# Reshaping a minibinder against D-ribose pyranase

The target, D-ribose pyranase from Eubacteriales: MVTNGIQNIHIASMLNFAQHMDEIIICDIGFPIPKGVDYVDLVLKDDVPTVNEVLDEVLACFSVEKVIMAEEGRYYNPSYVDKIQKKFDPCIPFQFITHKEFKMRSQKVKGIIRTGDYTANSNVLLVSADSGKFHREYHG

The starting binder, 93 residues long: DREFARKAKEIYEKAAKRFFKLLEEYPLSPEERKEIESRGLLALAFIASFITLAYLALAEGDEETARRALKKAEEIAEKGYERIKKAAEELAN

Modelled complex:
């Protein structure tokens, strides 16, 4: 991971300082990164890492209250969408919006994590549950 | 500071050692070994990122951020090990 050393703190800073309702996108290699939006590039080579793999690491340290994906994925890649949904507690709502709407929304997110994934319609938007370790448990 | 550095080192070294051991523990093809190795390296990159954030937060006197960042590194290490072990078991079968 020598090539990722310069970007090491950026991932943690983005995830650690996300506030409740902040949005983070994990995107494929071809996703158009909007100007002015904070982003970190994790690409090592074609298909490495994948969105699926990066999502696993993010979910180990980031609380999510809602997931947003492109509606087209349910048509063109339903087995992938199912795989992503299975990573979450069934009570976490999934919202599907058009790819066009997804790109428009990406202009306002807290940050974007770019992967090497070539999988079509693989992008995932995560809505932060909270920025503290016990905010949800305290209210529950 | 020295207690923080010791704990951070332990988190990273334990994770690296466990991930490396998984490559020896299962009868994996060369391609499968490379996949498991890649997942371990990705997890270590995230662990290192949070340790770096924690170190810089401490240098700025922000003990709360440092503690949270180190906790997240530990969570990634533990959850990552279990997840990657399960993947290796599935590939070996």
């Amino acid at each position: 991971m020598v090539t990722n050393g310069i970007q090491n703190i950026h991932i943690a800073s983005m995830l650690n300082f996300a506030q409740h309702m902040d949005e983070i996108i994990i995107c494929d290699i071809g996703f158009p990164i909007p100007k002015g939006v904070d982003y970190v590039d994790l690409v090592l080579k074609d298909d490495v890492p994948t969105v699926n793999e990066v999502l696993d690491e993010v979910l180990a340290c980031f609380s999510v209250e809602k997931v947003i994906m492109a509606e087209e994925g349910r048509y063109y890649n339903p087995s992938y969408v199912d795989k992503i949904q299975k990573k979450f507690d069934p009570c976490i709502p999934f919202q599907f919006i058009t790819h066009k709407e997804f790109k428009m929304r990406s202009q306002k997110v807290k940050g974007i994590i770019r992967t090497g994934d070539y999988t079509a319609n693989s992008n995932v938007l995560l809505v932060s549950a909270d920025s503290g370790k016990f905010h949800r448990e305290y209210h529950g | 500071d020295r207690e923080f550095a010791r704990k951070a080192k332990e988190i990273y070294e334990k994770a690296a050692k466990r991930f490396f051991k998984l490559l020896e523990e299962y009868p994996l093809s060369p391609e499968e070994r490379k996949e498991i190795e890649s997942r371990g390296l990705l997890a270590l990159a995230f662990i290192a990122s949070f340790i770096t954030l924690a170190y810089l937060a401490l240098a700025e006197g922000d003990e709360e951020t440092a503690r949270r960042a180190l906790k997240k590194a530990e969570e990634i290490a533990e959850k990552g090990y279990e997840r990657i072990k399960k993947a290796a078991e599935e590939l070996a079968n």

The site is mostly helical. On the target, one stretch runs from N8 to F17 and another from E53 to C61, with loop residues L42, V48 and P49 alongside. The binder meets it with helices 2 and 3.

All structures and binding changes here are computed, not measured. Each design is made from, and compared with, the working design, meaning the best one so far. Mutations always refer to the binder.

## Design 1

Is predicted binding worse or better with L41A+F46L+F50L+L53K?

Result: Much worse. All four positions lie on helix 2. F46 sits against the target's I11, L42, E57 and V58, and F50 against its A12, L15 and C61. The binder's L53 meets target I9, A12 and N16, and L41 reaches target M1. The variant finds no reliable placement. Shrinking three hydrophobic side chains and charging a fourth probably spoils the fit, though no single mutation can be blamed.

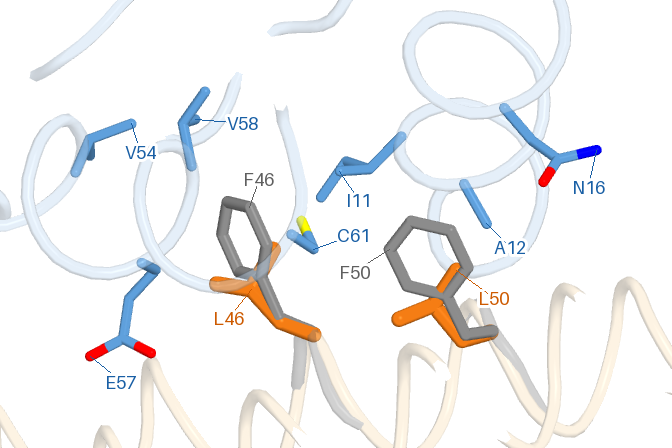
F46L and F50L overlaid on the starting pose near target I11, A12, V58 and C61, with old side chains gray, new ones orange and target residues blue. Each close-up shows one of several predicted models, with close polar atoms joined by dashes; only those that persist from model to model count as bonds in the text.

## Design 2

Would A45S+F46L+F50L+L53F likely compromise the binder's hold on the target?

Result: Yes, the predicted hold weakens sharply. A45 only grazes the target's M1 and N8, and position 53 stays hydrophobic this time, yet the complex again cannot be modelled with confidence. The mutations shared with design 1 are F46L and F50L, which suggests that leucines cannot fill the space of the two rings.

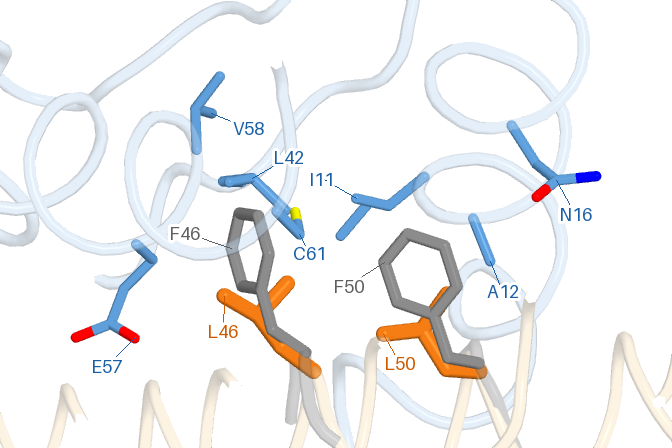
F46L and F50L overlaid on the starting pose near target I11, A12, L42 and C61.

## Design 3

What would you expect from K72Y+I76V+K79H+R83S?

Result: Expect far weaker binding. These mutations run along helix 3. K72 touches the target's N16 and hydrogen-bonds to its C61 backbone, I76 rests on C61, K79 lies against A60, and R83 forms salt bridges with D56 and E57. The variant has no dependable pose. Losing three positive side chains, one paired with target acids, is a plausible cause.

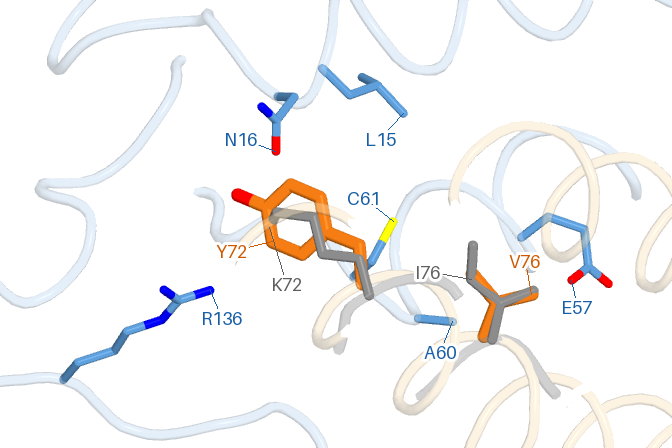
K72Y and I76V near target N16, A60 and C61.

## Design 4

How does R39Y look for predicted binding?

Result: Very poor. R39, on helix 2, only brushes the target's E53 and E57, yet this mutation alone leaves the binder's placement uncertain. Such light contact does not explain the loss. The positive charge may matter near those acids, or the rigid ring may fit badly.

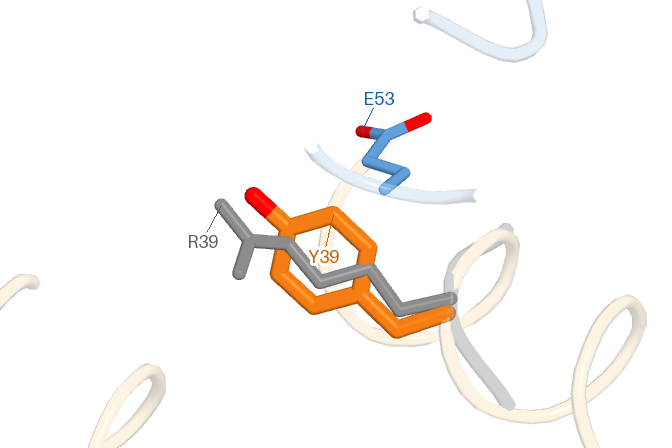
R39Y overlaid on the starting pose beside target E53.

## Design 5

Does I76M+R83Q make modelled binding worse or better?

Result: Considerably worse. Methionine replaces the branched side chain against the target's C61, and neutral glutamine cannot reproduce R83's salt bridges to target D56 and E57. No trustworthy pose emerges. The lost charge pairing is a reasonable suspect, but the change at 76 could also be responsible.

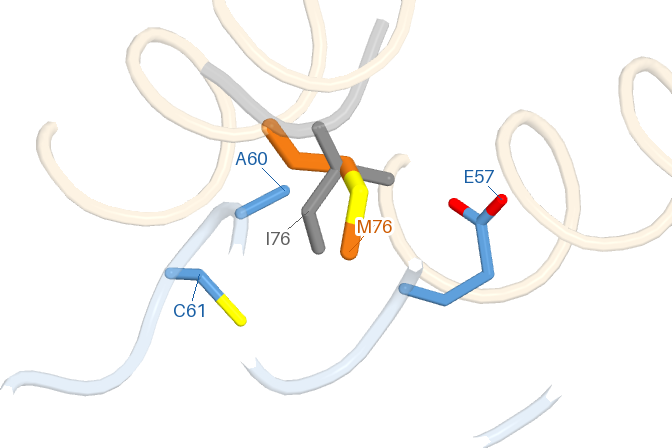
I76M near target E57, A60 and C61.

## Design 6

Is Y55L likely to loosen the binder's grip?

Result: Unlikely; the grip is predicted to tighten. Neither tyrosine nor leucine at this helix 2 position keeps contact with the target, so the interface offers no direct explanation. Leucine favors helices and may settle the binder's own fold. Y55L enters the working design.

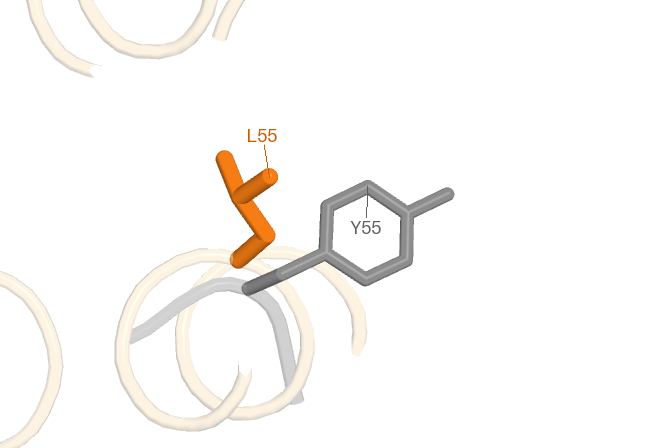
Y55L, with no target residue close enough to be drawn.

## Design 7

What would you expect if L42M+F46M were applied?

Result: Expect a large drop in binding. The binder's L42 nestles among target P49, E53, V54 and E57, while F46, a turn along, covers target I11, L42, E57 and V58. With two methionines there is no credible pose. Both are still hydrophobic, so this patch seems to need a particular shape as well.

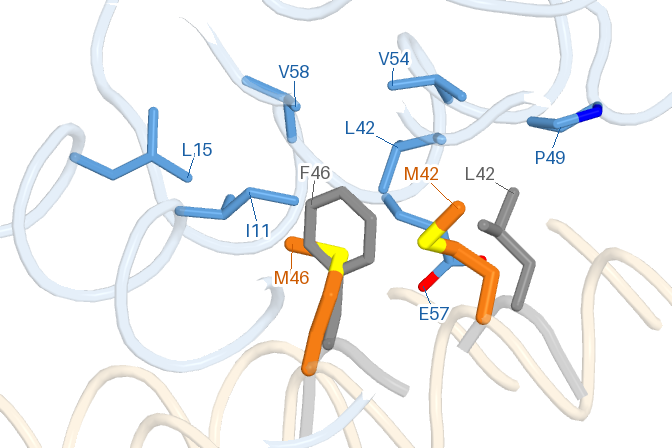
L42M and F46M near target I11, P49, V54 and V58.

## Design 8

What is the predicted outlook for R39K+A43S?

Result: Promising; modelled binding improves. Both original helix 2 residues only skim the target's acids. Now K39 forms a salt bridge with target E53, and S43 hydrogen-bonds to target E57. An amine and a small hydroxyl suit these carboxylates, although their contributions cannot be separated. Both mutations join Y55L in the working design.

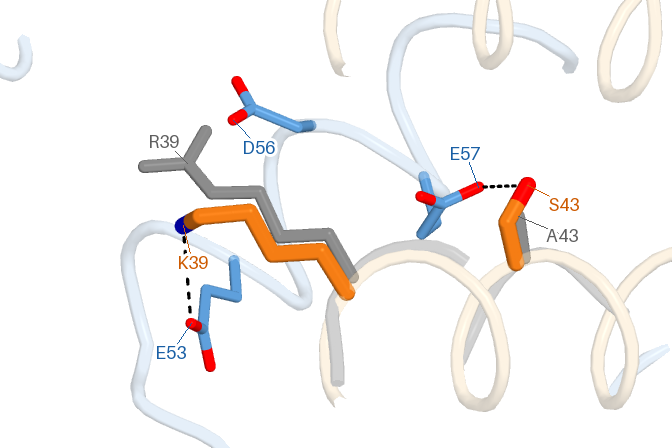
R39K and A43S near target E53, D56 and E57.

## Design 9

Is predicted binding worse or better with R68K?

Result: Neither; it is about the same. In the working design, R68 on helix 3 lies against the target's N16 and hydrogen-bonds to both its backbone and side chain. Lysine keeps the contact and the backbone bond but drops the side-chain bond, which therefore seems dispensable. R68 stays.

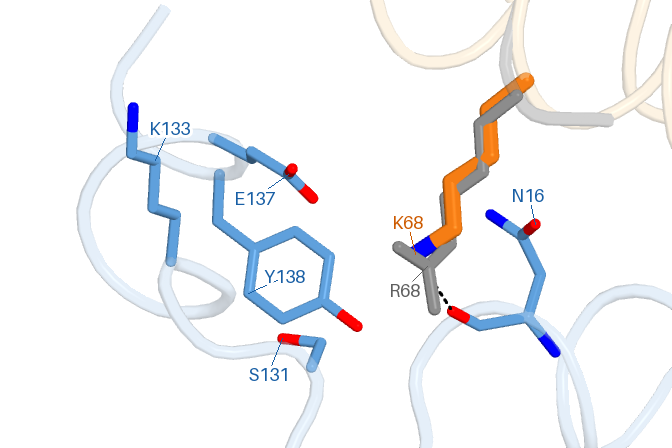
R68K near target N16, K133, E137 and Y138.

## Design 10

Would E75F+I76Y likely compromise the hold on the target?

Result: Yes, severely in the prediction. On helix 3, E75 lightly touches the target's A60 and C61, and I76 leans on C61. With aromatic rings at both positions, the binder cannot be placed reliably. These small target residues lie close to the helix and may leave too little room.

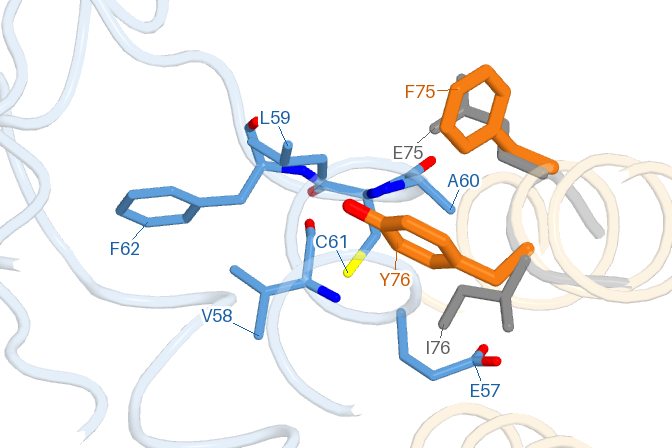
E75F and I76Y overlaid on the working design's pose near target A60, C61 and F62.

## Design 11

What would you expect from E64Q?

Result: Expect roughly unchanged binding. Position 64, on helix 3, has no lasting target contact as either glutamate or glutamine. Removing the charge while keeping the size apparently matters little here, and the working design retains E64.

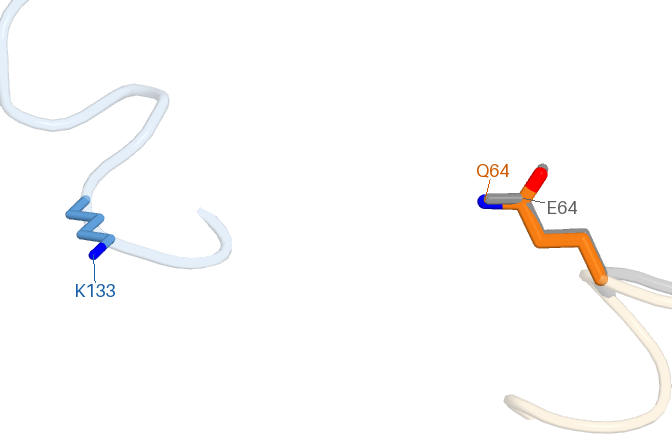
E64Q near target K133.

## Design 12

How does L41Q+L42K+R68H+K72V look for computed binding?

Result: Poor; it deteriorates badly. L41 no longer touches the target consistently, but the other three do. L42K puts a charge where leucine meets target P49 and V54, while R68H and K72V shorten the side chains that hydrogen-bond to target N16 and C61. The pose becomes uncertain, possibly because both helices are disturbed together.

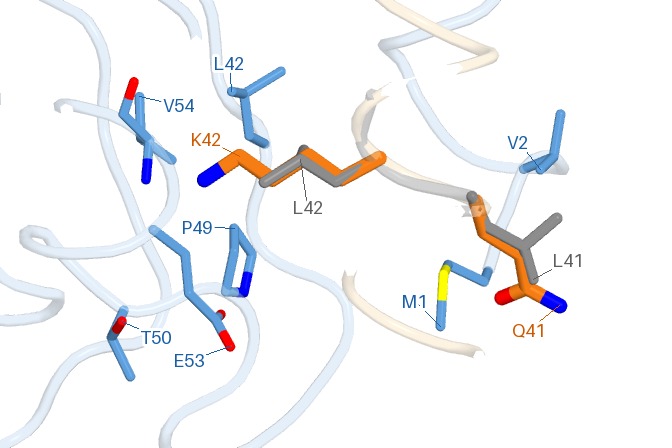
L41Q and L42K overlaid on the working design's pose near target M1, P49, E53 and V54.

## Design 13

With K39E+F50L+L56Y+E64M, is modelled binding worse or better?

Result: Far worse. K39E turns the salt-bridge partner of target E53 into a like charge. F50L removes the ring from target A12, L15 and C61, and L56Y adds bulk beside target I9. E64M changes a position with no regular contact. No convincing complex is found, and repulsion or poorer packing could each account for that.

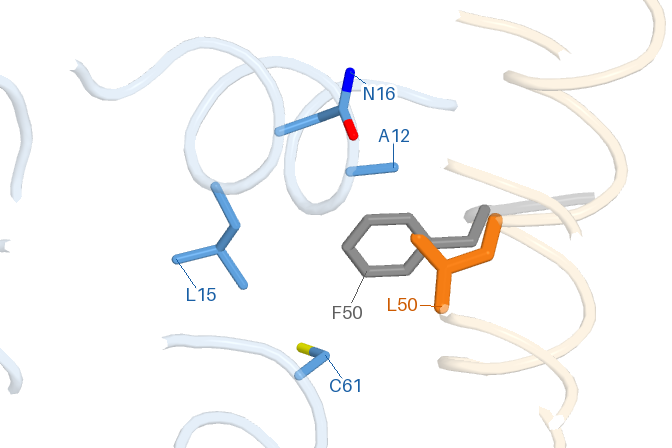
F50L overlaid on the working design's pose near target A12, L15, N16 and C61.

## Design 14

Would K39H+L56V+I76V+K79L be likely to weaken the hold?

Result: Yes, a steep loss is predicted. Histidine is shorter than K39 and mostly neutral, making it a poor partner for target E53. The valines offer less surface to target I9 and C61, and K79L removes a charge beside target A60. The binder has no well-defined placement, perhaps because several losses add up.

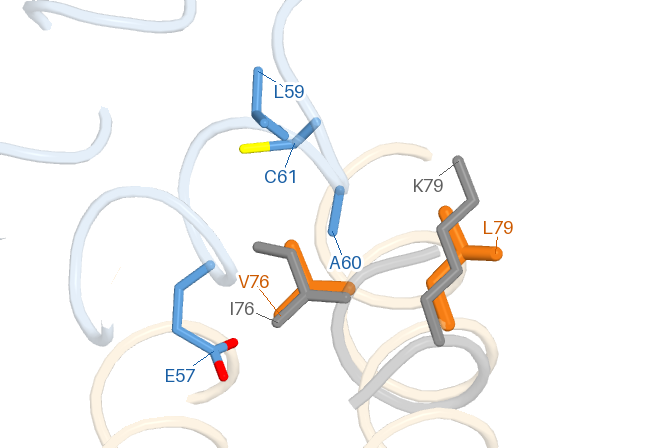
I76V and K79L near target E57, A60 and C61.

## Design 15

What would you expect if the binder carried S43R+F50V?

Result: Expect much weaker binding. Arginine might in principle pair with target E57, but it is far larger than the serine that hydrogen-bonds there. Valine has much less reach than F50 toward target A12, L15 and C61. With no dependable pose to inspect, crowding at 43 and a gap at 50 both remain possible.

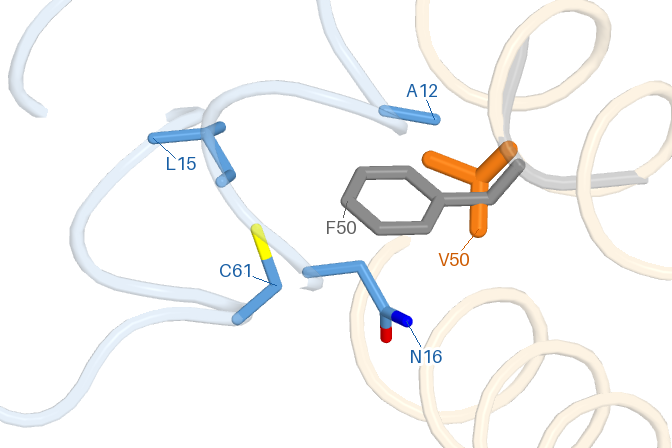
F50V overlaid on the working design's pose near target A12, L15 and C61.

## Design 16

How does E75D+I76E look in the prediction?

Result: Very poor for binding. E75D shortens a side chain that hardly reaches target A60 and C61. I76E replaces the hydrophobic contact on C61 with an acid, close to the target's own E57. The model cannot settle on a pose, and that new charge seems the likelier cause.

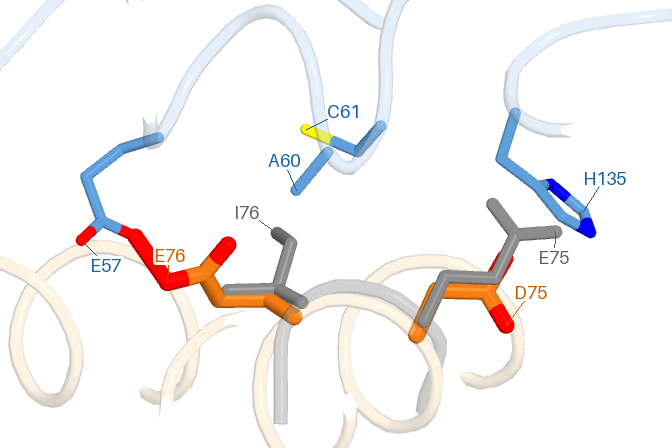
E75D and I76E near target E57, A60 and C61.

## Design 17

Is binding predicted to be worse or better with S43I+F50A?

Result: Markedly worse. Isoleucine cannot make S43's hydrogen bond to target E57, and alanine leaves only a methyl group where F50 meets target A12, L15 and C61. Again the placement is unreliable. The outcome fits a need for the ring, although position 43 changes too.

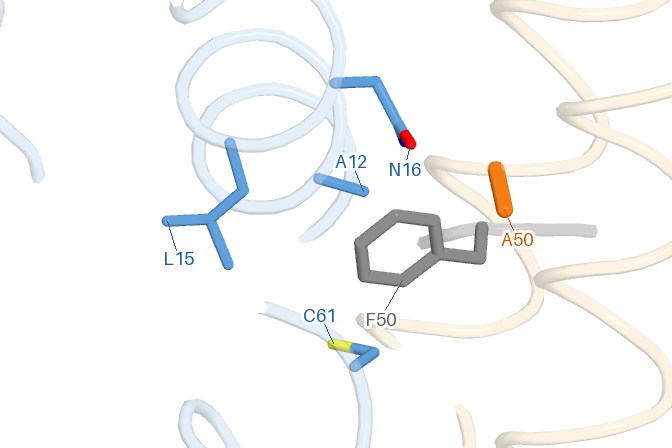
F50A near target A12, L15, N16 and C61.

## Design 18

Would A5E+S38R+A45E+E75N likely compromise the binder's hold?

Result: Unlikely; the hold would probably tighten. S38 only grazes target V48, whereas R38 lies against it. A45 has no consistent contact in the working design, but E45 reaches target I11. Both long side chains have carbon stems that can cover a hydrophobic neighbor while their charged tips stay in water.

On helix 3, N75 turns a glancing contact into a hydrogen bond with the target's A60 backbone, which an amide can donate and a carboxylate cannot. Nearby, I76 gains contact with target A60, and K72 trades packing against target N16 for a hydrogen bond to it. Position 5, on helix 1, stays clear of the target. No mutation is tested separately, and all four enter the working design.

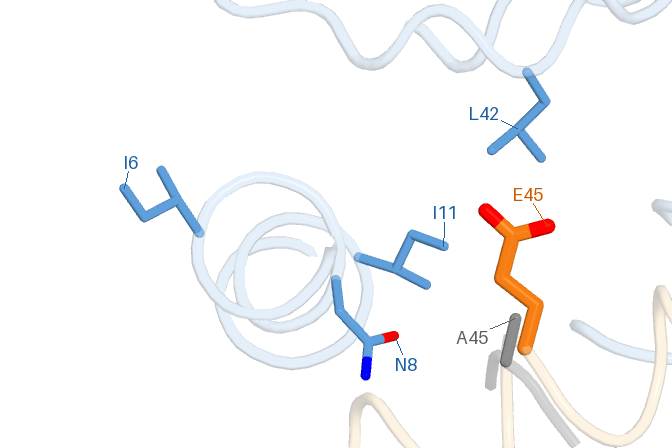
A45E near target I6, N8, I11 and L42.

## Design 19

What would you expect from L42M+F50W?

Result: Expect binding to fall sharply. Methionine replaces the branched leucine against target P49, E53, V54 and E57, and tryptophan enlarges the ring against target A12, L15 and C61. No secure pose is found. Tryptophan may be too large, but L42M also appears in design 7 and could be enough to cause the loss.

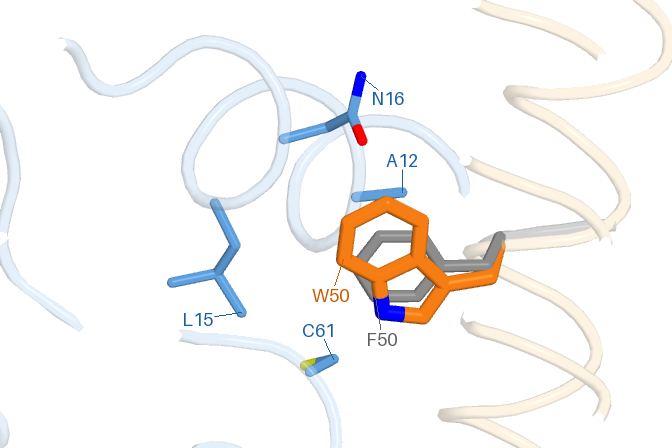
F50W overlaid on the working design's pose near target A12, L15 and C61.

## The best design and what the target wants

Design 18 is the best overall, with a confidently modelled interface and far better predicted binding than the start. It carries A5E+S38R+R39K+A43S+A45E+Y55L+E75N.

Its sequence: DREFERKAKEIYEKAAKRFFKLLEEYPLSPEERKEIERKGLLSLEFIASFITLALLALAEGDEETARRALKKAENIAEKGYERIKKAAEELAN

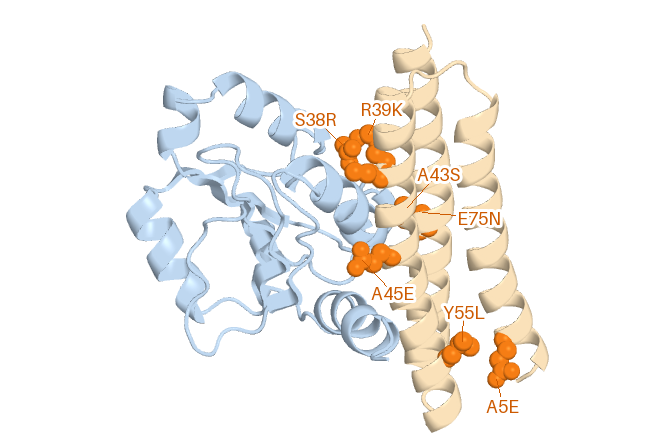
The whole final complex, with the target pale blue, the binder pale orange and side chains that differ from the start as orange spheres.

The predictions favor keeping the hydrophobic face of helix 2: L42 against target P49 and V54, F46 against target I11, L42 and V58, F50 against target A12, L15 and C61, and L53 against target I9 and A12. On helix 3, they favor I76 against target A60 and C61. Every design that alters one of these binder positions fares much worse, though always with other mutations present.

Around that core, the predictions favor positive charges and hydrogen-bond donors: K39 for target E53, a small S43 for E57, R83 for D56 and E57, K72 for N16, and N75 for the A60 backbone. Long side chains at 38 and 45 extend the contact to target V48 and I11. Leucine is preferred to tyrosine at 55 despite making no steady contact, while R68K and E64Q make little difference.

They argue against resizing the phenylalanines, putting charges into the hydrophobic contacts, placing rings at 75 and 76 together, and removing positive charges beside the target's acids. The modelled gains come from leaving the core intact and refining its surroundings.